# Mutating a nanobody against a Pseudomonas acyltransferase

The target is the RTX toxin-activating lysine-acyltransferase from Pseudomonas.

Target sequence: MSKKYKIFNECKKSSIDEQAKTLGFAFWIAMQCPEYCLFRLIDLRAWLMPAIQHKQIMLFFDAFDNPIGYVTWANLAADAEDRLLNDPNFLLHECEWDEGNRTWIIDCCFPFGGAVLAMPELRGKFISQSISSVHWARRAGDYSVRKVVSCTV

Starting nanobody, numbered sequentially along its chain: EVQLVESGGGVVQPGGSLRLSCAASGFTISNHIMYWYRQAAGIERELIAAITPFGTTAYVDSVKGRFTISRDNSENTMYLQMNSLRAEDTGLYYCARLPRPEDVTPRSGGYIWGQGTLVTVSS

Modelled complex:
């Protein structure tokens, strides 16, 4: 069976080279997304680097090694989850990305489509980490939460 | 509505050439990674070529050097130039785009496909 995508293999903890490579691919993907065309360096620092450092990012590639998408997640404690739900300007501190047992998809960026093909791999990753449910927010134009989606893994 | 329509298939002798077209509507082709697949009778569709938004191309070994993927952004159309055709190149040729969740159906297998265009290489 020909594979339609690949998973970027593990990013070893503390490896600067692996973090830089992961960041490079994630940024390459994000700059293809019209919604992210005004991404600033502070946005990479706030929303990509902590996920990369915690190894809470999964990169996806097609069979020709073109990067096609990424997913980031955080394991939130209740106070950080409350801010996610109620503060349109919320920002997670680096330690909050892996502080509790409430798993949230923070970003899901597939500028060319293909997210549905990645879901089995993401589910397998969450199962391997003993994660049983996953949440994400749909937001309005003012960044208020319009809808919370929850899925049993 | 997102659609892909392949054309340009036909019957050709070994060593011959064909140029396939993939006309896209409902989206801008240059903003996507676009793929060519082929399917011989009784087997699974095979990925053969891709072109990225930046124009980078890639091919499987079996067609590298013989097939060329390209696109015309003003016509929203992708092409596959097939040279030095062989009998094993016979099949239905499909262009494809990666799916969005709303585009997935039981029949699509997760991709957005055209109906295919038949290429027959026979002496």
């Amino acid at each position: 069976m020909s594979k339609k995508y690949k998973i970027f293999n593990e990013c070893k903890k503390s490896s600067i080279d692996e973090q830089a490579k992961t960041l490079g691919f994630a940024f390459w993907i994000a700059m293809q997304c019209p919604e992210y065309c005004l991404f600033r360096l502070i946005d990479l620092r706030a929303w990509l680097m902590p996920a990369i450092q915690h190894k809470q990012i999964m990169l996806f590639f097609d069979a020709f090694d073109n990067p096609i998408g990424y997913v980031t997640w955080a394991n939130l404690a209740a106070d950080a989850e409350d801010r996610l739900l109620n503060d349109p300007n919320f920002l997670l501190h680096e330690c909050e990305w892996d502080e509790g047992n409430r798993t949230w998809i923070i970003d899901c960026c597939f500028p060319f489509g293909g997210a549905v093909l990645a879901m089995p791999e993401l589910r397998g990753k969450f199962i391997s980490q003993s994660i049983s449910s996953v949440h994400w927010a749909r937001r309005a134009g003012d960044y208020s939460v319009r809808k919370v989606v929850s899925c049993t893994v | 509505e997102v659609q892909l329509v392949e054309s340009g298939g036909g019957v050709v002798q070994p060593g011959g050439s064909l140029r396939l077209s993939c006309a896209a509507s409902g989206f801008t082709i240059s903003n996507h990674i676009m793929y060519w697949y082929r399917q011989a009778a009784g087997i699974e569709r095979e990925l053969i070529a891709a072109i990225t938004p930046f124009g980078t191309t890639a091919y499987v070994d079996s067609v590298k050097g013989r097939f060329t993927i390209s696109r015309d952004n003003s016509e929203n159309t992708m092409y596959l130039q097939m040279n030095s055709l062989r009998a094993e190149d016979t099949g239905l040729y499909y262009c494809a785009r990666l799916p969005r969740p709303e585009d997935v159906t039981p029949r699509s297998g997760g991709y957005i496909w055209g109906q295919g265009t038949l290429v027959t290489v026979s002496s």

Every structure and outcome here is a computer prediction, and nothing has been measured in a lab.

## Tyrosine 35 to arginine, phenylalanine 54 to valine

Does this pair of mutations cost us any predicted binding?

Yes, predicted binding falls. The binder gives up aromatic rings in CDR1 and CDR2, but neither the start nor the mutant docks reliably, so contacts cannot explain the loss.

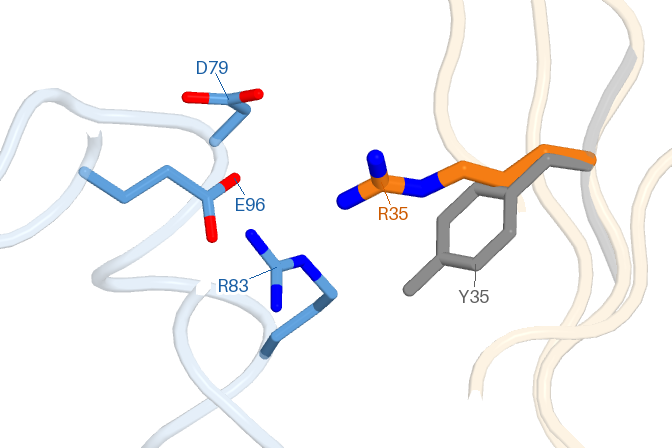
Tyrosine 35 to arginine near target Asp79, Arg83 and Glu96, with the old binder overlaid on the new pose (old side chain gray, new orange, target residues blue). In every panel, a dashed line is a polar contact in that particular model; the text counts only contacts that most of the models share.

## Phenylalanine 54 to aspartate, alanine 58 to glutamate, leucine 98 to phenylalanine

True or false: these mutations would cost the binder some predicted binding.

True, and the start remains the working design. CDR2 gains negative charges and CDR3 a bulkier side chain, but what they face on the target is uncertain.

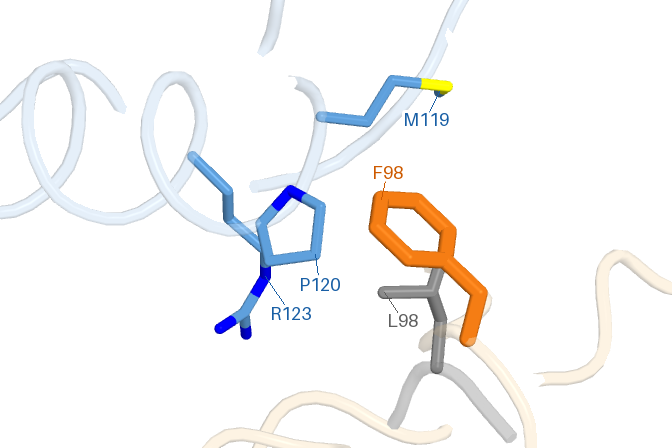
Leucine 98 to phenylalanine near target Met119, Pro120 and Arg123, overlaid on the new pose.

## Alanine 50 to tyrosine, tyrosine 59 to valine

Is this mutant worth synthesizing if my goal is tighter binding?

No, it is predicted to bind worse. CDR2 gains a ring at one position and loses one at another, and there is no trustworthy pose to show which matters.

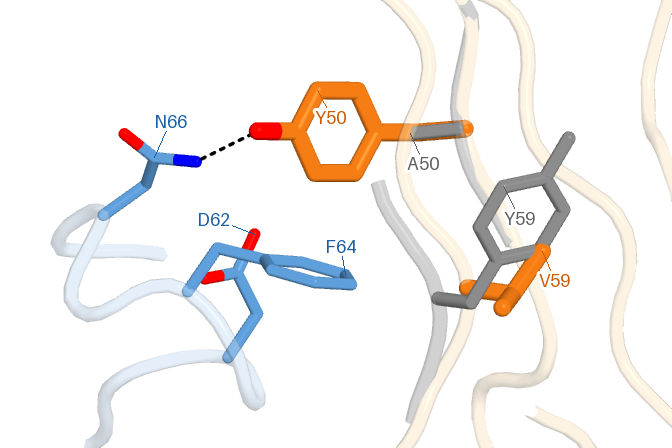
Alanine 50 to tyrosine and tyrosine 59 to valine near target Asp62, Phe64 and Asn66, overlaid on the new pose.

## Tyrosine 35 to phenylalanine

Does changing tyrosine 35 to phenylalanine cost any modelled binding?

Yes, it weakens in the model. Only a hydroxyl leaves CDR1, which suggests that this group is useful, though neither complex is certain enough to identify its partner.

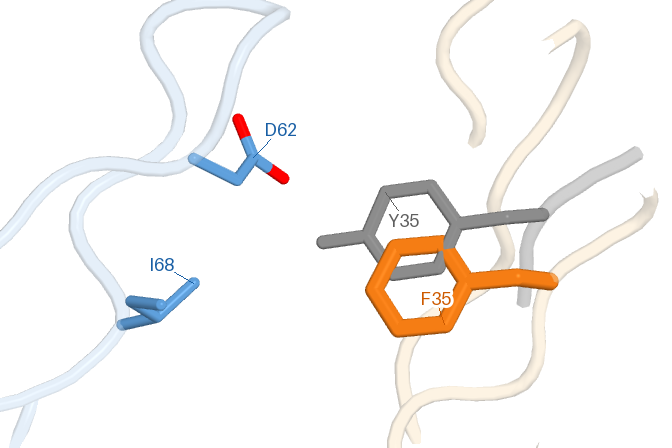
Tyrosine 35 to phenylalanine, with target Asp62 and Ile68.

## Proline 53 to tyrosine, phenylalanine 54 to tryptophan, tyrosine 111 to glutamate

True or false: this combination would weaken predicted binding.

True, so the working design is still the start. Larger aromatics enter CDR2 and an acid enters CDR3, but the binder's placement remains too doubtful to suggest a cause.

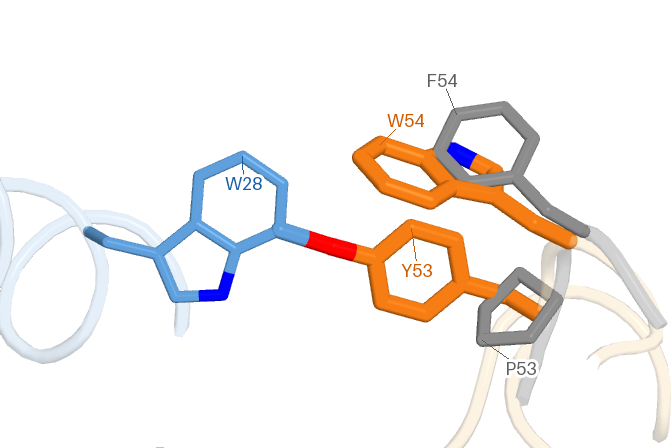
Proline 53 to tyrosine and phenylalanine 54 to tryptophan near target Trp28, overlaid on the new pose.

## Proline 99 to leucine

Is the proline 99 to leucine mutant worth making for tighter binding?

Likely yes: predicted binding improves greatly, and this becomes the working design. The binder now takes a well-defined pose, with Leu99 in CDR3 hydrogen bonded to target Gly114, backbone to backbone.

Proline has no amide hydrogen to donate, and its ring restricts the main chain. The gain may therefore owe more to removing proline than to adding leucine.

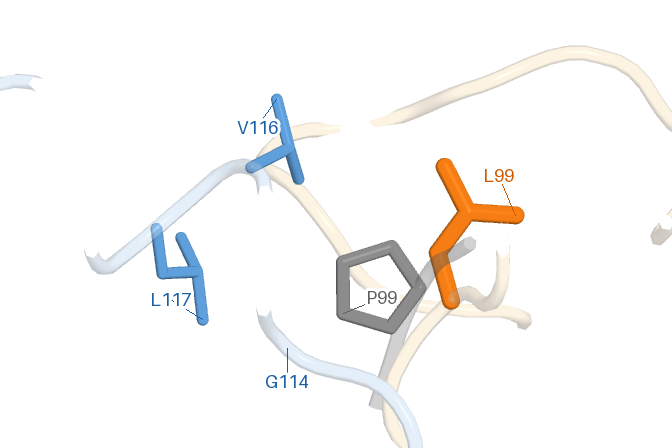
Proline 99 to leucine, with target Gly114, Val116 and Leu117.

## Glycine 110 to tyrosine

Do we lose any predicted binding by changing glycine 110 to tyrosine?

Yes, the model ranks it lower. Gly110 in CDR3 only grazes the target's helical Val116 and Leu117, whereas tyrosine packs against both. Binder Phe54 also gains contact with target Met31, but binder Tyr111 comes off target Leu117. The new ring may displace a more useful neighbour.

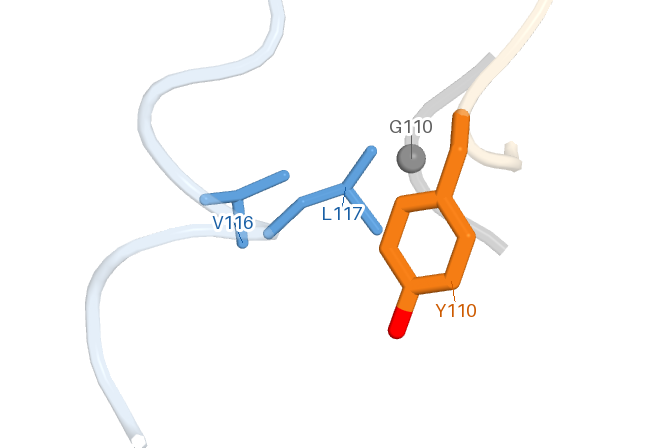
Glycine 110 to tyrosine, with target Val116 and Leu117.

## Tyrosine 35 to glutamate, glycine 109 to leucine

True or false: these mutations would cost some computed binding.

True, and the predicted loss is large. In the working design, Tyr35 lies against target Asp62 and hydrogen bonds to it, while Gly109 brushes target Leu117. The mutant has no dependable pose. Glutamate may repel the aspartate, though leucine could also crowd CDR3.

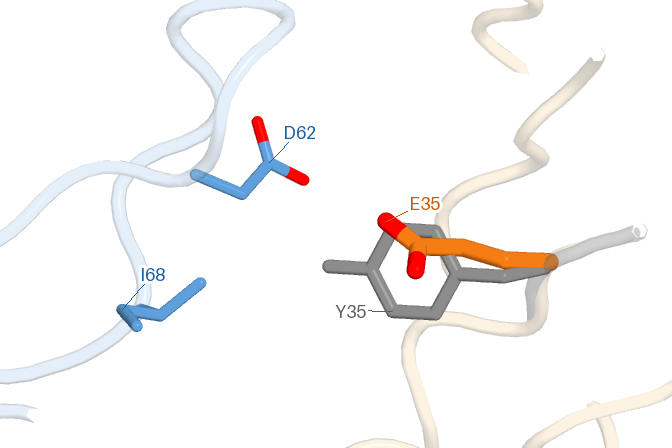
Tyrosine 35 to glutamate near target Asp62 and Ile68, overlaid on the earlier pose.

## Tyrosine 59 to leucine, leucine 98 to valine

Should I synthesize this mutant if I want tighter binding?

No, it is expected to bind far worse. Binder Leu98 nestles against target Ile68, Gly113 and Gly114, while binder Tyr59 only skims target Phe64. The mutant no longer docks convincingly. The shorter valine may fail to fill leucine's place, but neither mutation is tested alone.

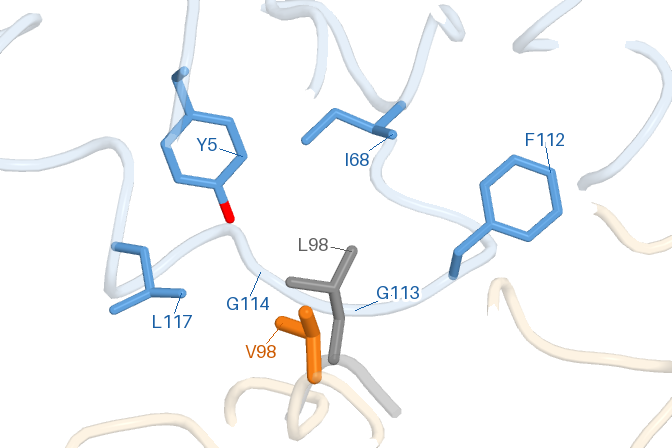
Leucine 98 to valine, with target residues including Ile68, Gly113 and Gly114.

## Tyrosine 35 to phenylalanine, tyrosine 59 to valine

Does replacing these tyrosines cost us anything in modelled binding?

Yes, it drops sharply in the model. The pose becomes uncertain, and phenylalanine lacks the hydroxyl for Tyr35's hydrogen bond to target Asp62. That fits the earlier loss from this mutation alone, although changing binder Tyr59, near target Phe64, may contribute.

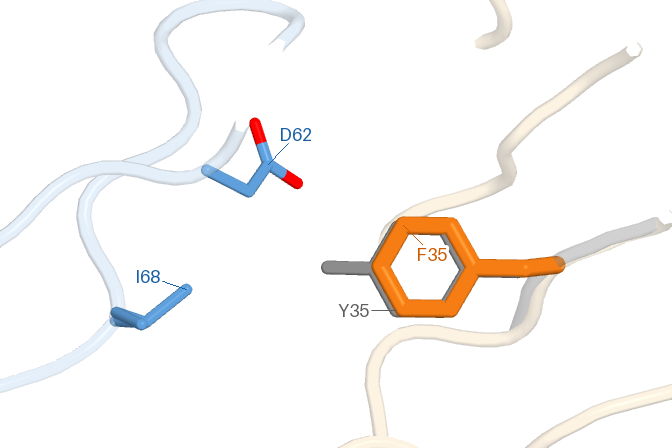
Tyrosine 35 to phenylalanine near target Asp62 and Ile68, overlaid on the earlier pose.

## Threonine 56 to isoleucine, alanine 58 to asparagine

True or false: this pair would cost the binder some predicted binding.

False; predicted binding improves, and both CDR2 mutations join the working design. Asn58 keeps alanine's packing against target Phe64 and adds a hydrogen bond to target Asn66. Ile56 lightly touches target Trp28, where threonine had no steady partner, and binder Phe54 now rests on target Met31.

An amide suits the polar loop residue and a hydrophobic side chain suits the tryptophan, so either mutation could be responsible.

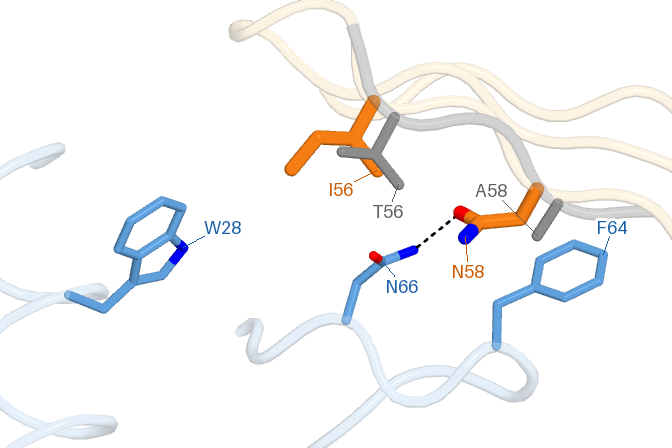
Threonine 56 to isoleucine and alanine 58 to asparagine, with target Trp28, Phe64 and Asn66.

## Asparagine 31 to threonine

Is asparagine 31 to threonine worth making in search of tighter binding?

Probably not; predicted binding is about the same, so the mutation is left out. Both small polar residues only graze target Phe112, suggesting that this CDR1 position lies at the rim of the interface.

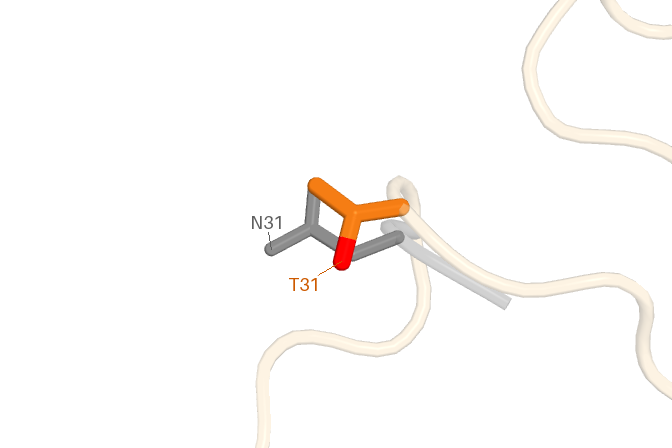
Asparagine 31 to threonine, with no target residue close enough to draw.

## Histidine 32 to tyrosine, leucine 99 to glycine, arginine 107 to glutamate

Do these mutations cost us any predicted binding?

No, the model shows a gain, and all three enter the working design. Binder Tyr32 packs against target Phe112, which histidine hardly reached. Gly99 keeps the backbone hydrogen bond to target Gly114, so that bond needs no leucine side chain. Binder position 107 has no steady contact before or after.

In CDR3, Arg100 trades packing on target Gly113 for a hydrogen bond to the backbone of target Pro111, and Pro101 settles against target Val116. Better aromatic packing and a more pliable loop are both plausible causes, but their shares cannot be separated.

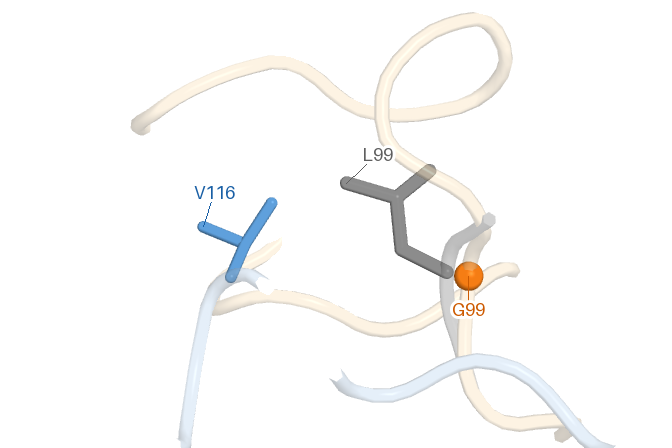
Leucine 99 to glycine, with target Val116.

## Tyrosine 35 to arginine, asparagine 58 to leucine, proline 101 to histidine

True or false: this combination would reduce computed binding.

True, by a wide margin. It replaces the binder's hydrogen bond partners for target Asp62 and Asn66, along with the proline resting on target Val116, and no reliable pose remains. Arginine might seem a natural match for aspartate, yet both mutants carrying it at position 35 fare worse, each with other mutations present.

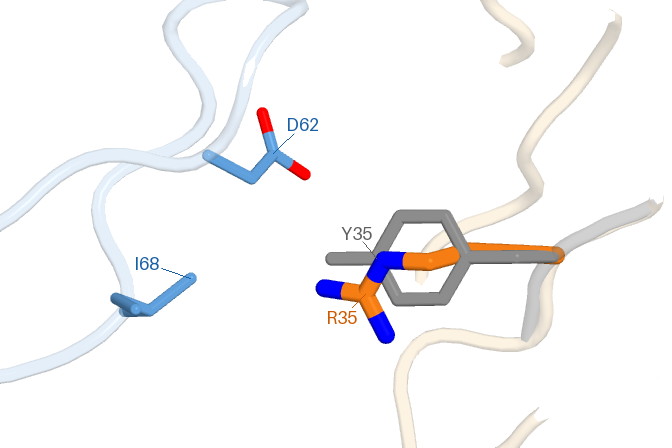
Tyrosine 35 to arginine near target Asp62 and Ile68, overlaid on the earlier pose.

## Asparagine 58 to leucine, glycine 110 to tryptophan

Is this mutant worth synthesizing for tighter binding?

No, it is predicted to bind far worse. Leu58 still packs against target Phe64 but cannot hydrogen bond to Asn66. Trp110 presses on target Val116 and Leu117, where glycine only brushed Leu117. Binder Ile33 gains contact with target Asn66, while binder Ile56 leaves target Trp28. The added packing apparently cannot make up for what is lost.

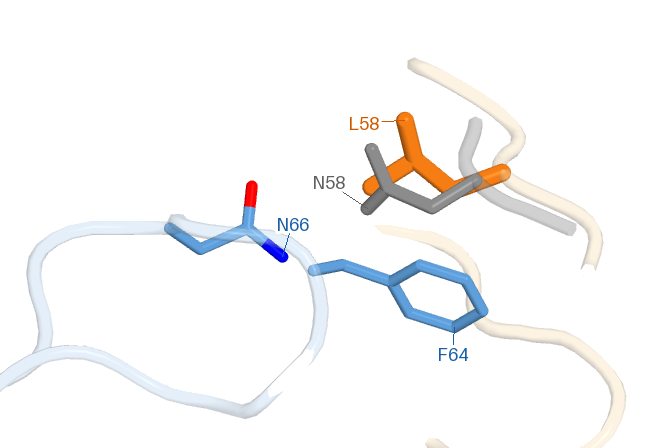
Asparagine 58 to leucine, with target Phe64 and Asn66.

## Alanine 50 to lysine, glycine 110 to tyrosine

Does this pair cost anything in expected binding?

Yes, the predicted loss is large. Binder Ala50 sits against target Phe64, where a long, charged lysine probably fits poorly, and tyrosine at 110, near target Leu117, was already unfavorable alone. The mutant's pose is too uncertain to confirm either explanation.

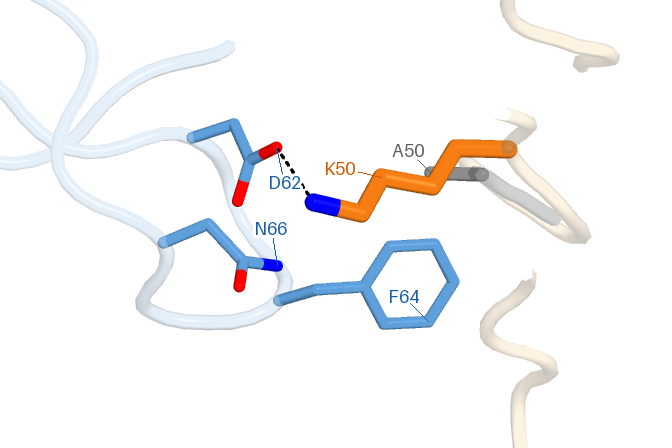
Alanine 50 to lysine, with target Asp62, Phe64 and Asn66.

## Asparagine 31 to tyrosine

True or false: asparagine 31 to tyrosine would cost some predicted binding.

False; it roughly holds in the model, and the working design stays as it is. Asparagine skims target Pro111 and Phe112, and tyrosine skims only Phe112. Binder Phe54 loses its packing on target Met31 at no evident cost.

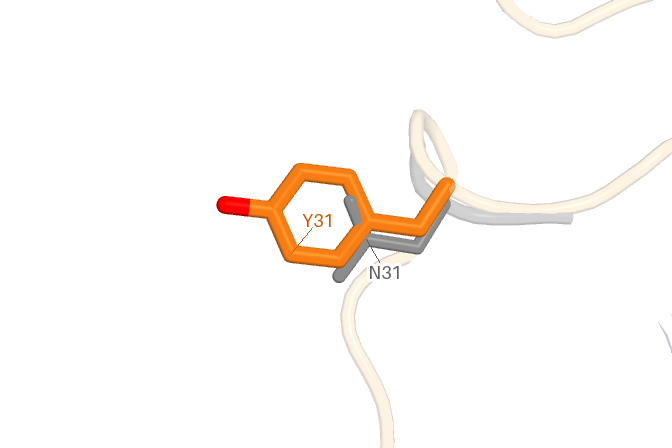
Asparagine 31 to tyrosine, with no target residue close enough to draw.

## Isoleucine 33 to tryptophan, leucine 98 to methionine

Would this mutant be worth making for tighter binding?

No, its computed binding is far worse. Binder Ile33 packs against target Phe112, and binder Leu98 against target Ile68, Gly113 and Gly114. The mutant cannot be placed with confidence. Bulky tryptophan or unbranched methionine, or both, may spoil a close fit.

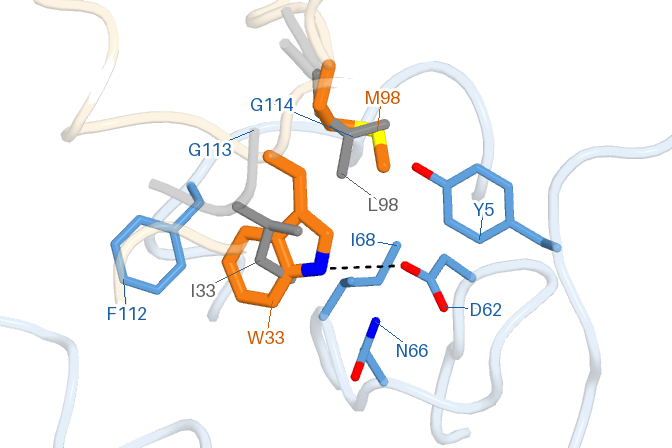
Isoleucine 33 to tryptophan and leucine 98 to methionine, with target residues including Ile68, Phe112, Gly113 and Gly114.

## What does this target want from a binder?

The best design overall is the last working design: EVQLVESGGGVVQPGGSLRLSCAASGFTISNYIMYWYRQAAGIERELIAAITPFGITNYVDSVKGRFTISRDNSENTMYLQMNSLRAEDTGLYYCARLGRPEDVTPESGGYIWGQGTLVTVSS

It is predicted to bind far better than the start, with a confidently modelled interface. It carries histidine 32 to tyrosine, threonine 56 to isoleucine, alanine 58 to asparagine, proline 99 to glycine (by way of leucine) and arginine 107 to glutamate.

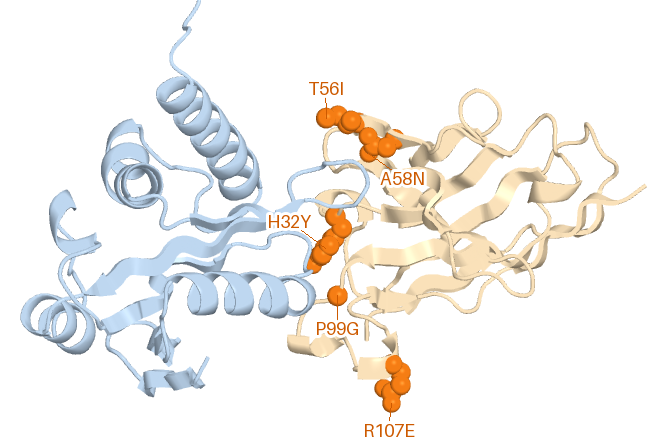
The final complex, with the target pale blue, the binder pale orange and side chains that differ from the start as orange spheres.

The predictions favor a CDR3 that lies along the target loop from Pro111 to Gly114. Replacing binder Pro99 is the only gain traced to a single mutation, and both leucine and glycine allow the backbone hydrogen bond there. On either side, Leu98 supplies branched hydrophobic packing, Arg100 bonds to the target backbone and Pro101 meets target Val116.

They also favor aromatic or hydrophobic partners for the target's rings. Binder Tyr32, Ile33 and Pro53 gather around target Phe112, and binder Phe54 and Ile56 cover target Trp28. The small Ala50 joins framework Leu47 and Val60 against target Phe64. The target's polar Asp62 and Asn66 are best served by hydrogen bonds with binder Tyr35 and Asn58, and every mutant that replaces either fares worse.

The models argue against proline at binder position 99 and large aromatics at 110. Less firmly, since these came only in combinations, they disfavor lysine at 50, tryptophan at 33 and replacing Phe54, Tyr59 or Leu98. Position 31 tolerates threonine or tyrosine, with no predicted gain from either.